Engineer: The target is Type A flavoprotein FprA: MPKVVVVYLSTSGNTKAMADAIVDGANSRNADAKAVNFHEAKIEDIIAADAIAIGSSTFHYKMLPPMEKFIENLKKANVAGKVGAAFGSYGWSGEAPVMIAEKMRELGMNVIDPVLRIQYQPTEKDLDECKRLGKDIVSKVKKIAEKPTRAGSGSKLEDASVREVKMGEGGH

The starting nanobody, numbered sequentially like the target, is: EVQLVESGGGLVQAGGSLGLSCSASGLTFSSYYTGWYRQAPGKQREFVARISTRGSTDYADTVKGRFTISRDNAKNTVYLQMNSLKPEDTAVYYCSSFSLVDGEYWGQGTLVTVSS

Modelled complex:
């Protein structure tokens, strides 16, 4: 049973709602998934996890400093080779999840593309996409576990592209 | 302003026992991965023992069966009981706590000298 930890930093509850939907999606595929506020995340749970999803709000075109520190401290959890995913909500700009994904790759994680971000409060459609991300996380964990290590069949075919859920003025 | 303060160091004869304490202000040990490390003169700091947030313990091979780490949540204190002490256990012993949010905190150390 894949162990999935979904860590979030949520300023308004929107990123938490995304995290909960990711957990629901992962658990629908027979995972042991849980969401945890980053303040409450325990390193032994990260060490034991097969996959880590990290979600954060964006502040001033960058990752919030507490989340940046959290990710630097992940070096101590030996996360290389684990499945990674990044997500978040934003109001002004949405760079934090992209920066998170880049840092997770630097740590040697197998990061799922694209990075999932949404503007403002998640709609039902947005939450359905979060559930799909949860399912995709579990599928990637299972695929890696099923294959000979040399085959590298968990190939990374896509960059950390951003899929933006529109809330803009001109595109209503 | 987290502070870790070690106590209980001193001089002890080989084969003897000594108990170290680490008290904290500004953090609650039950939320941290806490351990003991030691550094002998001219040597690198090395791991001794640690206790997880859930109370799981881990030890260096060189101290297994002789040393015991424990935590008292009510007193917010982590202990290292050292038995069957050897001259090679002579070192400055440091308490260190870690969380993913805050990173590492270190105490100032307490000297343990084991004479033959």

Analyst: Every structure here, and every gain, loss or lack of change, is computed rather than measured.

Engineer: What does Tyr33Gly/Phe98Met/Glu104Val do? The binder's Tyr33 in CDR1 rests on target Ile43. In CDR3, Phe98 meets Ile43, Asn73 and Lys76, and Glu104 forms a salt bridge with Lys76.

Analyst: It gives a predicted loss, with no reliable placement on the target. Removing two aromatic rings and a charge pair could all contribute. The starting sequence remains the working design.

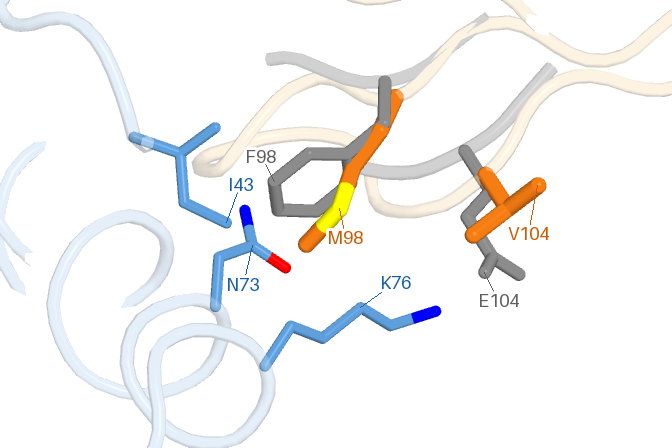
Phe98Met/Glu104Val overlaid on the earlier pose near Ile43, Asn73 and Lys76, with old side chains gray, new ones orange and target residues blue. Each close-up shows one of several predicted models, with close polar atoms joined by dashes; the text follows the consensus of the predictions, so the two can differ.

Engineer: And Thr53Leu/Glu104Tyr? Thr53 in CDR2 hydrogen-bonds to target Glu44, while Glu104 pairs with target Lys76.

Analyst: This is predicted to weaken binding, and the pose is uncertain. Leucine has no hydroxyl and tyrosine no negative charge, so both polar links are probably compromised.

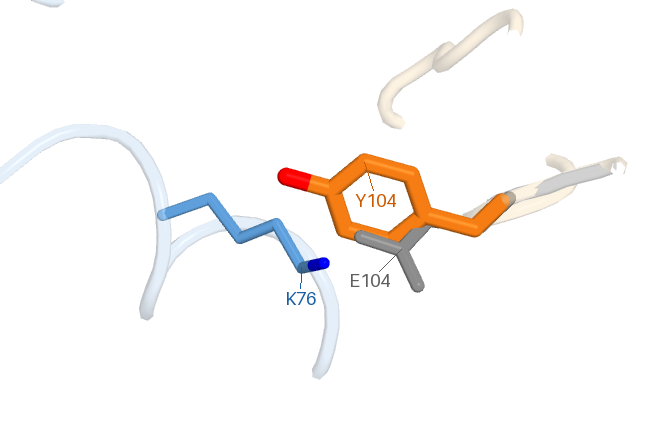
Glu104Tyr overlaid on the earlier pose beside target Lys76.

Engineer: What about Leu100Glu/Gly103Ser in CDR3? Leu100 sits among target Ala41, Ile43, Phe70, Asn73 and Leu74, with a backbone hydrogen bond to Asn73. Gly103 grazes Lys69 and Asn73.

Analyst: A predicted loss, without a dependable pose. Burying a carboxylate in that largely hydrophobic pocket is likely costly, though the serine may matter too.

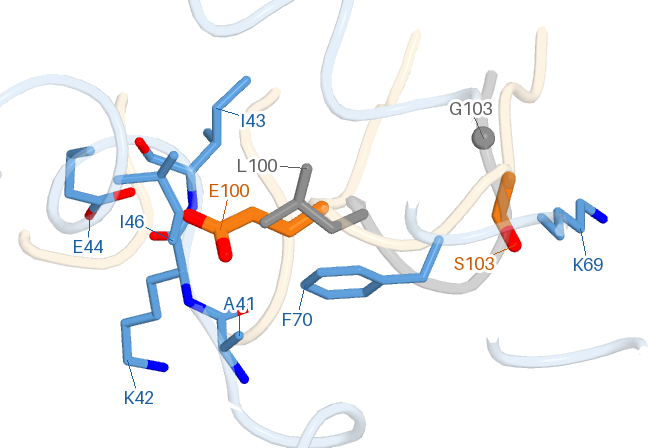
Leu100Glu/Gly103Ser overlaid on the earlier pose, with target residues including Ala41, Ile43 and Phe70.

Engineer: How does Ser99Met/Leu100Ile fare? Ser99 in CDR3 only brushes target Asn73, and Leu100 occupies that pocket.

Analyst: Binding is predicted to weaken, and no clear pose emerges. Isoleucine is hydrophobic but branches nearer the backbone, so it may fit poorly. Alternatively, methionine may crowd the loop.

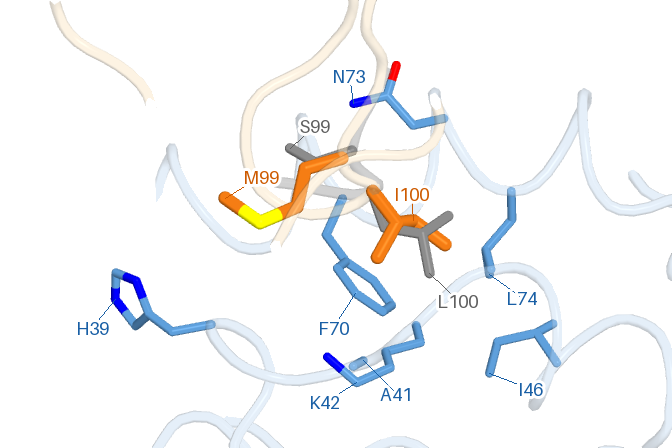
Ser99Met/Leu100Ile overlaid on the earlier pose near target Phe70, Asn73 and Leu74.

Engineer: What happens with Tyr33Ile/Val101Ala? Tyr33 contacts target Ile43, and Val101 in CDR3 lies against Phe38 and His39.

Analyst: A predicted gain makes this the working design. Ile33 keeps the contact with target Ile43, while Ala101 touches just Phe38. The pose shifts: binder Leu100 trades Ala41 for Ile46, and binder Arg54 loses its salt bridge and backbone hydrogen bond to Glu44. The smaller side chains may let the binder settle more snugly.

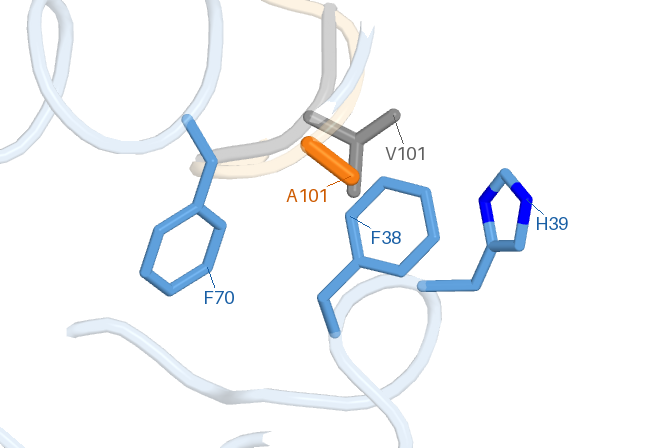
Val101Ala beside target Phe38, His39 and Phe70.

Engineer: And Ile33Ser/Phe98Trp/Ala101Ser? Those binder residues contact, respectively, target Ile43, the Ile43/Asn73/Lys76 patch and Phe38.

Analyst: The predicted loss is large, and the placement is unreliable. The serines put hydroxyls against hydrophobic surfaces, while tryptophan may be too bulky. Any of these could be responsible.

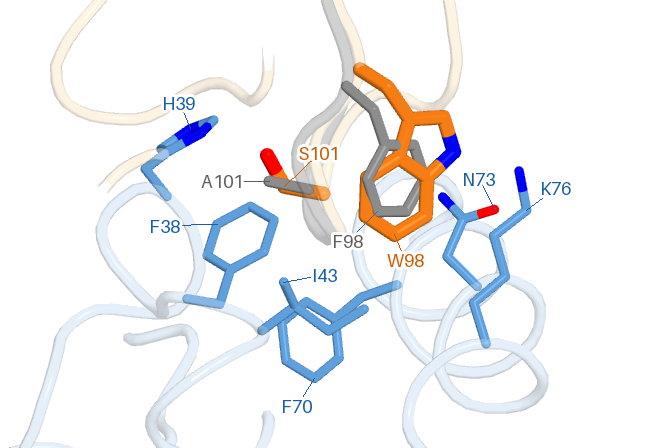
Phe98Trp/Ala101Ser with target residues including Phe38, Ile43, Asn73 and Lys76.

Engineer: What about Ser52Gly/Ser96Thr/Asp102Phe? Ser52 in CDR2 leans on target Glu44. In CDR3, Ser96 has no consistent partner, and Asp102's backbone hydrogen-bonds to Lys69.

Analyst: This is predicted to strengthen binding and becomes the working design. Phe102 retains the backbone bond and adds packing on target His39. Gly52 skims Glu44 and Val162, and Thr96 skims Met167. In CDR2, binder Arg50 now hydrogen-bonds to Val165's backbone, and Asp58 meets Arg163. Engaging this loop near the target's C-terminus may help, though no single mutation can be credited.

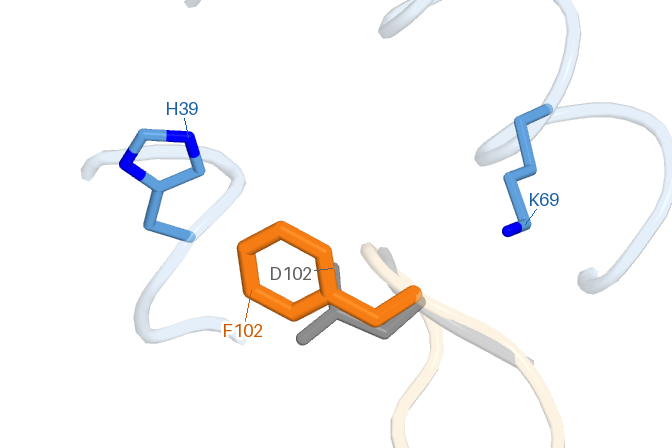
Asp102Phe near target His39 and Lys69, with the old binder overlaid on the new pose.

Engineer: How about Ile33Phe/Ala101Ile? Ile33 currently touches target Ile43 and Glu44, and Ala101 touches Phe38 and His39.

Analyst: Binding is predicted to weaken sharply, with no trustworthy pose. Both mutations add bulk where trimming accompanied a gain, which suggests limited room at one or both sites.

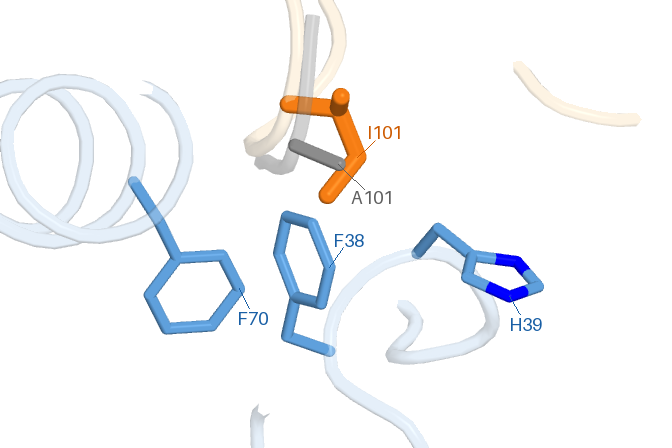
Ala101Ile beside target Phe38, His39 and Phe70.

Engineer: And Ile33Gly/Arg54Phe? Ile33 has those same contacts. Arg54 in CDR2 forms a salt bridge with target Asp45, while lying near the positive Lys34 and Lys42.

Analyst: A large predicted loss, with the pose unresolved. Any relief of charge repulsion is probably outweighed by giving up the salt bridge, Ile33's packing, or both.

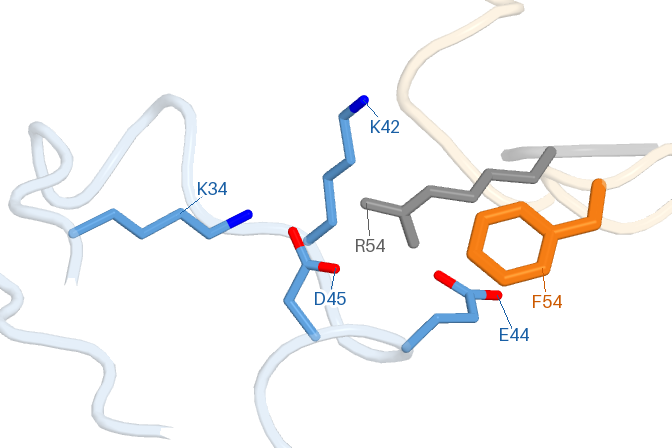
Arg54Phe among target Lys34, Lys42, Glu44 and Asp45.

Engineer: What does Ser97Tyr/Ser99Leu do? These CDR3 serines make only glancing contact, with target Met167 and Asn73 respectively.

Analyst: It is predicted to weaken binding greatly and yields no convincing pose. Such faint contacts don't explain the result, although larger side chains might distort CDR3.

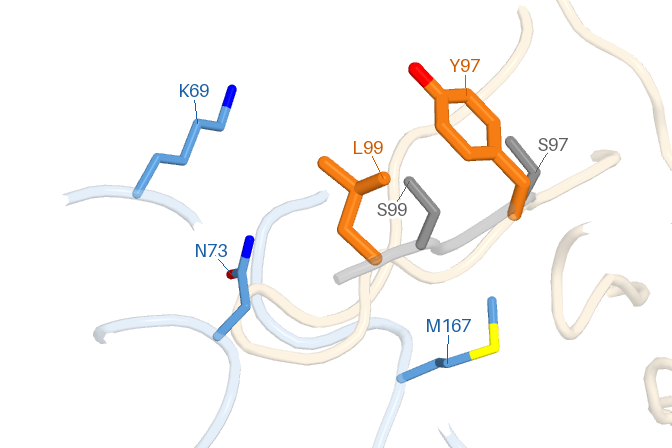
Ser97Tyr/Ser99Leu overlaid on the earlier pose near target Lys69, Asn73 and Met167.

Engineer: What about Arg54Asn/Glu104Lys? Arg54 pairs with target Asp45. Glu104 pairs with Lys76 and hydrogen-bonds to Gly168's backbone.

Analyst: The result is a large predicted loss. Asn54 merely grazes target Glu44, while Lys104 lies against Met167 and Gly168 and hydrogen-bonds to Met167's backbone. Both salt bridges disappear, as do binder Arg50's contacts with Val162 and Val165. The new contacts apparently cannot compensate, even with binder Lys64 no longer near the like-charged Arg163.

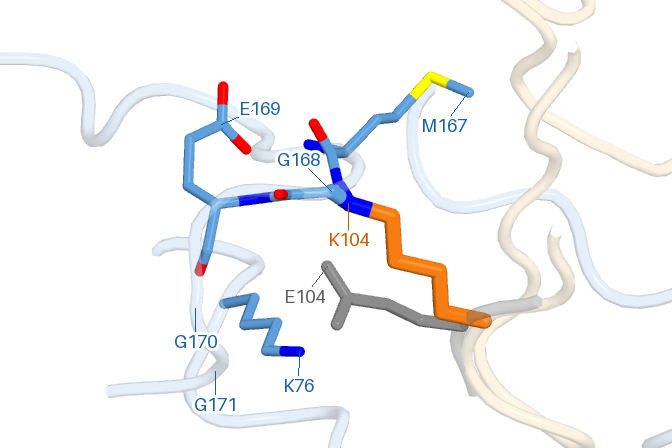
Glu104Lys near target Lys76, Met167 and Gly168.

Engineer: And Arg54Gly/Leu100Ala/Ala101Arg? Arg54 bridges to target Asp45, Leu100 fills the pocket lined by Ile43, Ile46, Phe70 and Leu74, and Ala101 meets Phe38 and His39.

Analyst: Predicted binding drops steeply, and the placement is uncertain. This variant removes a charge pair, probably leaves a cavity and puts a long charged side chain where space seems tight.

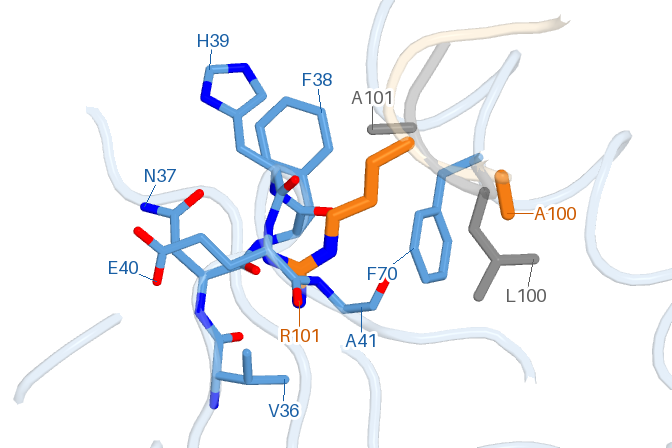
Leu100Ala/Ala101Arg overlaid on the earlier pose near target Phe38, His39, Ala41 and Phe70.

Engineer: How does Gly52Val/Thr53Tyr/Gly103Ser fare? Gly52 skims target Glu44 and Val162, and Gly103 skims Lys69 and Asn73. Thr53 rests on Lys42 and Glu44, hydrogen-bonding to Glu44 through both side chain and backbone.

Analyst: It brings a large predicted loss and no dependable pose. Added bulk in CDR2 may push it off target Glu44, and replacing glycines may restrict the loops' shapes.

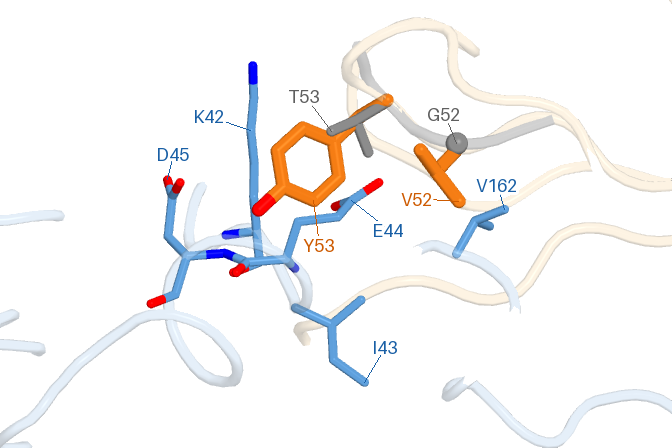
Gly52Val/Thr53Tyr overlaid on the earlier pose near target Lys42, Glu44 and Val162.

Engineer: What happens with Ser30Gly/Phe102Gly? Ser30 in CDR1 has no consistent contact. Phe102 lies on target His39, and its backbone bonds to Lys69.

Analyst: This earns a predicted gain and becomes the working design. Gly102 keeps the backbone bond, Gly30 brushes target Lys42, and binder Ser31 gains packing on Glu40. The ring seems dispensable, and glycine's flexibility may help either loop settle.

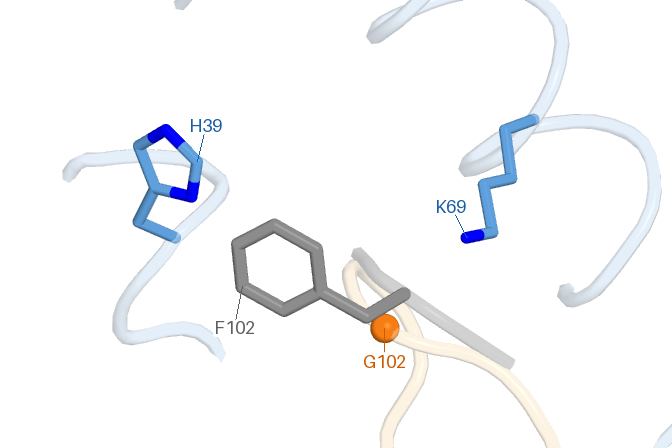
Phe102Gly beside target His39 and Lys69.

Engineer: And Thr53Ile/Leu100Ala? Thr53 hydrogen-bonds to target Glu44, and Leu100 occupies the pocket by Phe70.

Analyst: Binding is predicted to weaken greatly, without a reliable pose. Isoleucine keeps threonine's branching but lacks its hydroxyl, and alanine probably underfills the pocket.

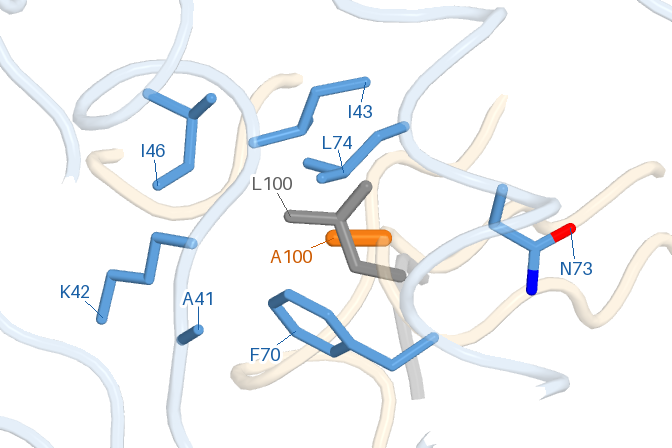
Leu100Ala overlaid on the earlier pose near target Ile43, Ile46, Phe70 and Leu74.

Engineer: What about Thr53Ser/Gly102Phe? Thr53 contacts target Lys42 and Glu44, while Gly102's backbone bonds to Lys69.

Analyst: That is a predicted loss. Ser53 preserves the hydrogen bonds and the Lys42 contact but stops packing against Glu44. Phe102 meets target His39 without the Lys69 bond. Phenylalanine held that bond in an earlier design, so its effect may depend on context, and threonine's missing methyl could also matter.

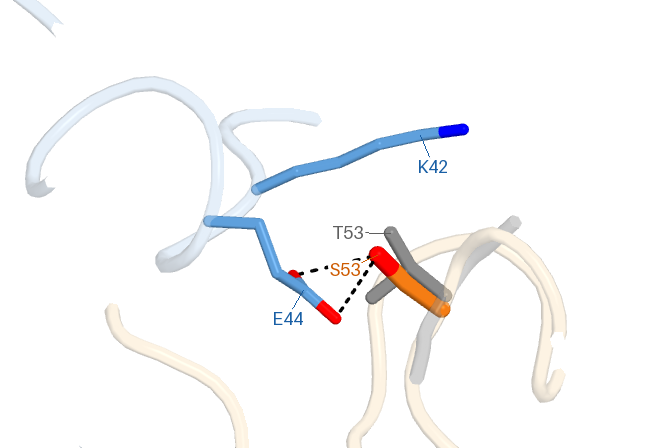
Thr53Ser beside target Lys42 and Glu44.

Engineer: How about Gly30Asn/Tyr105Ser? Gly30 grazes target Lys42, and Tyr105 in CDR3 grazes Lys69.

Analyst: This is predicted to strengthen binding, so both mutations carry forward. Asn30 still only brushes target Lys42, Ser105 brushes Met167, and framework Trp106 loses its contact with Gly168. These changes don't explain the gain.

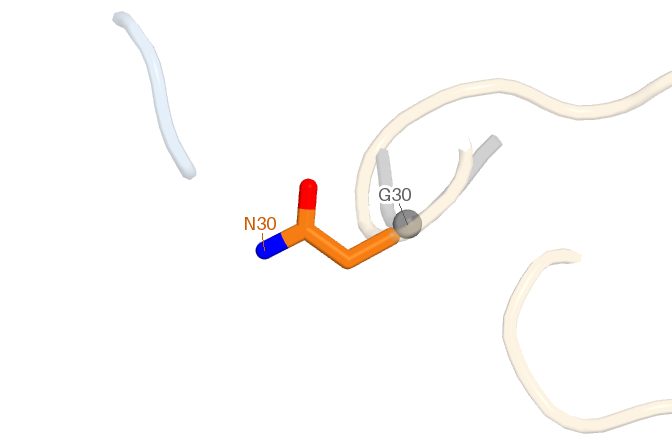
Gly30Asn, with no target residue close enough to be drawn.

Engineer: Which design is best overall?

Analyst: That last variant, a large predicted gain over the start, with moderate confidence in its interface. It carries Ser30Asn/Tyr33Ile/Ser52Gly/Ser96Thr/Val101Ala/Asp102Gly/Tyr105Ser, giving: EVQLVESGGGLVQAGGSLGLSCSASGLTFNSYITGWYRQAPGKQREFVARIGTRGSTDYADTVKGRFTISRDNAKNTVYLQMNSLKPEDTAVYYCTSFSLAGGESWGQGTLVTVSS

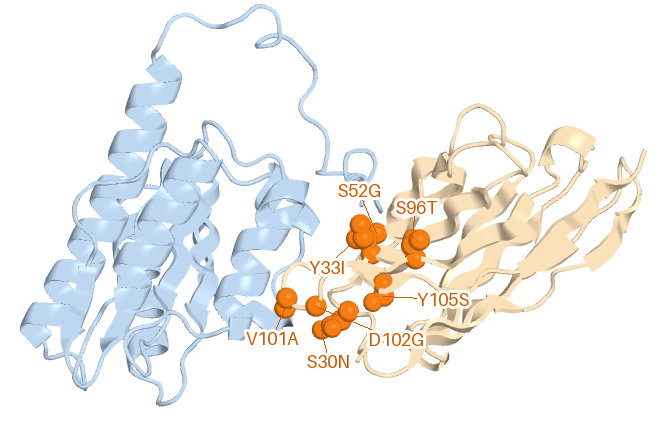
The final complex, with the target pale blue, the binder pale orange and side chains that differ from the start as orange spheres.

Engineer: What does this target want from a binder?

Analyst: The predictions favor a hydrophobic CDR3 core: Leu100 among target Ile43, Ile46, Phe70 and Leu74, with Phe98 alongside on Ile43, Asn73 and Lys76. Small residues suit the neighboring positions, with Ala101 against target Phe38 and His39, and Gly102 offering its backbone to Lys69.

Around that core they favor polar anchors: the hydroxyl of binder Thr53 for target Glu44, a positive Arg54 for Asp45, and a negative Glu104 for Lys76.

The best design also holds the target's C-terminal loop. Its medium-sized, hydrophobic Ile33 now rests on Val162 and Val165, Arg50 hydrogen-bonds to the loop's backbone, and Tyr37, Thr96, Phe98 and Trp106 gather around Met167.

The predictions argue against charging or shrinking Leu100, removing the polar anchors, and adding bulk at binder positions 52, 53, 97, 99 and 101. Every variant combines mutations, so these preferences remain inferences about each position.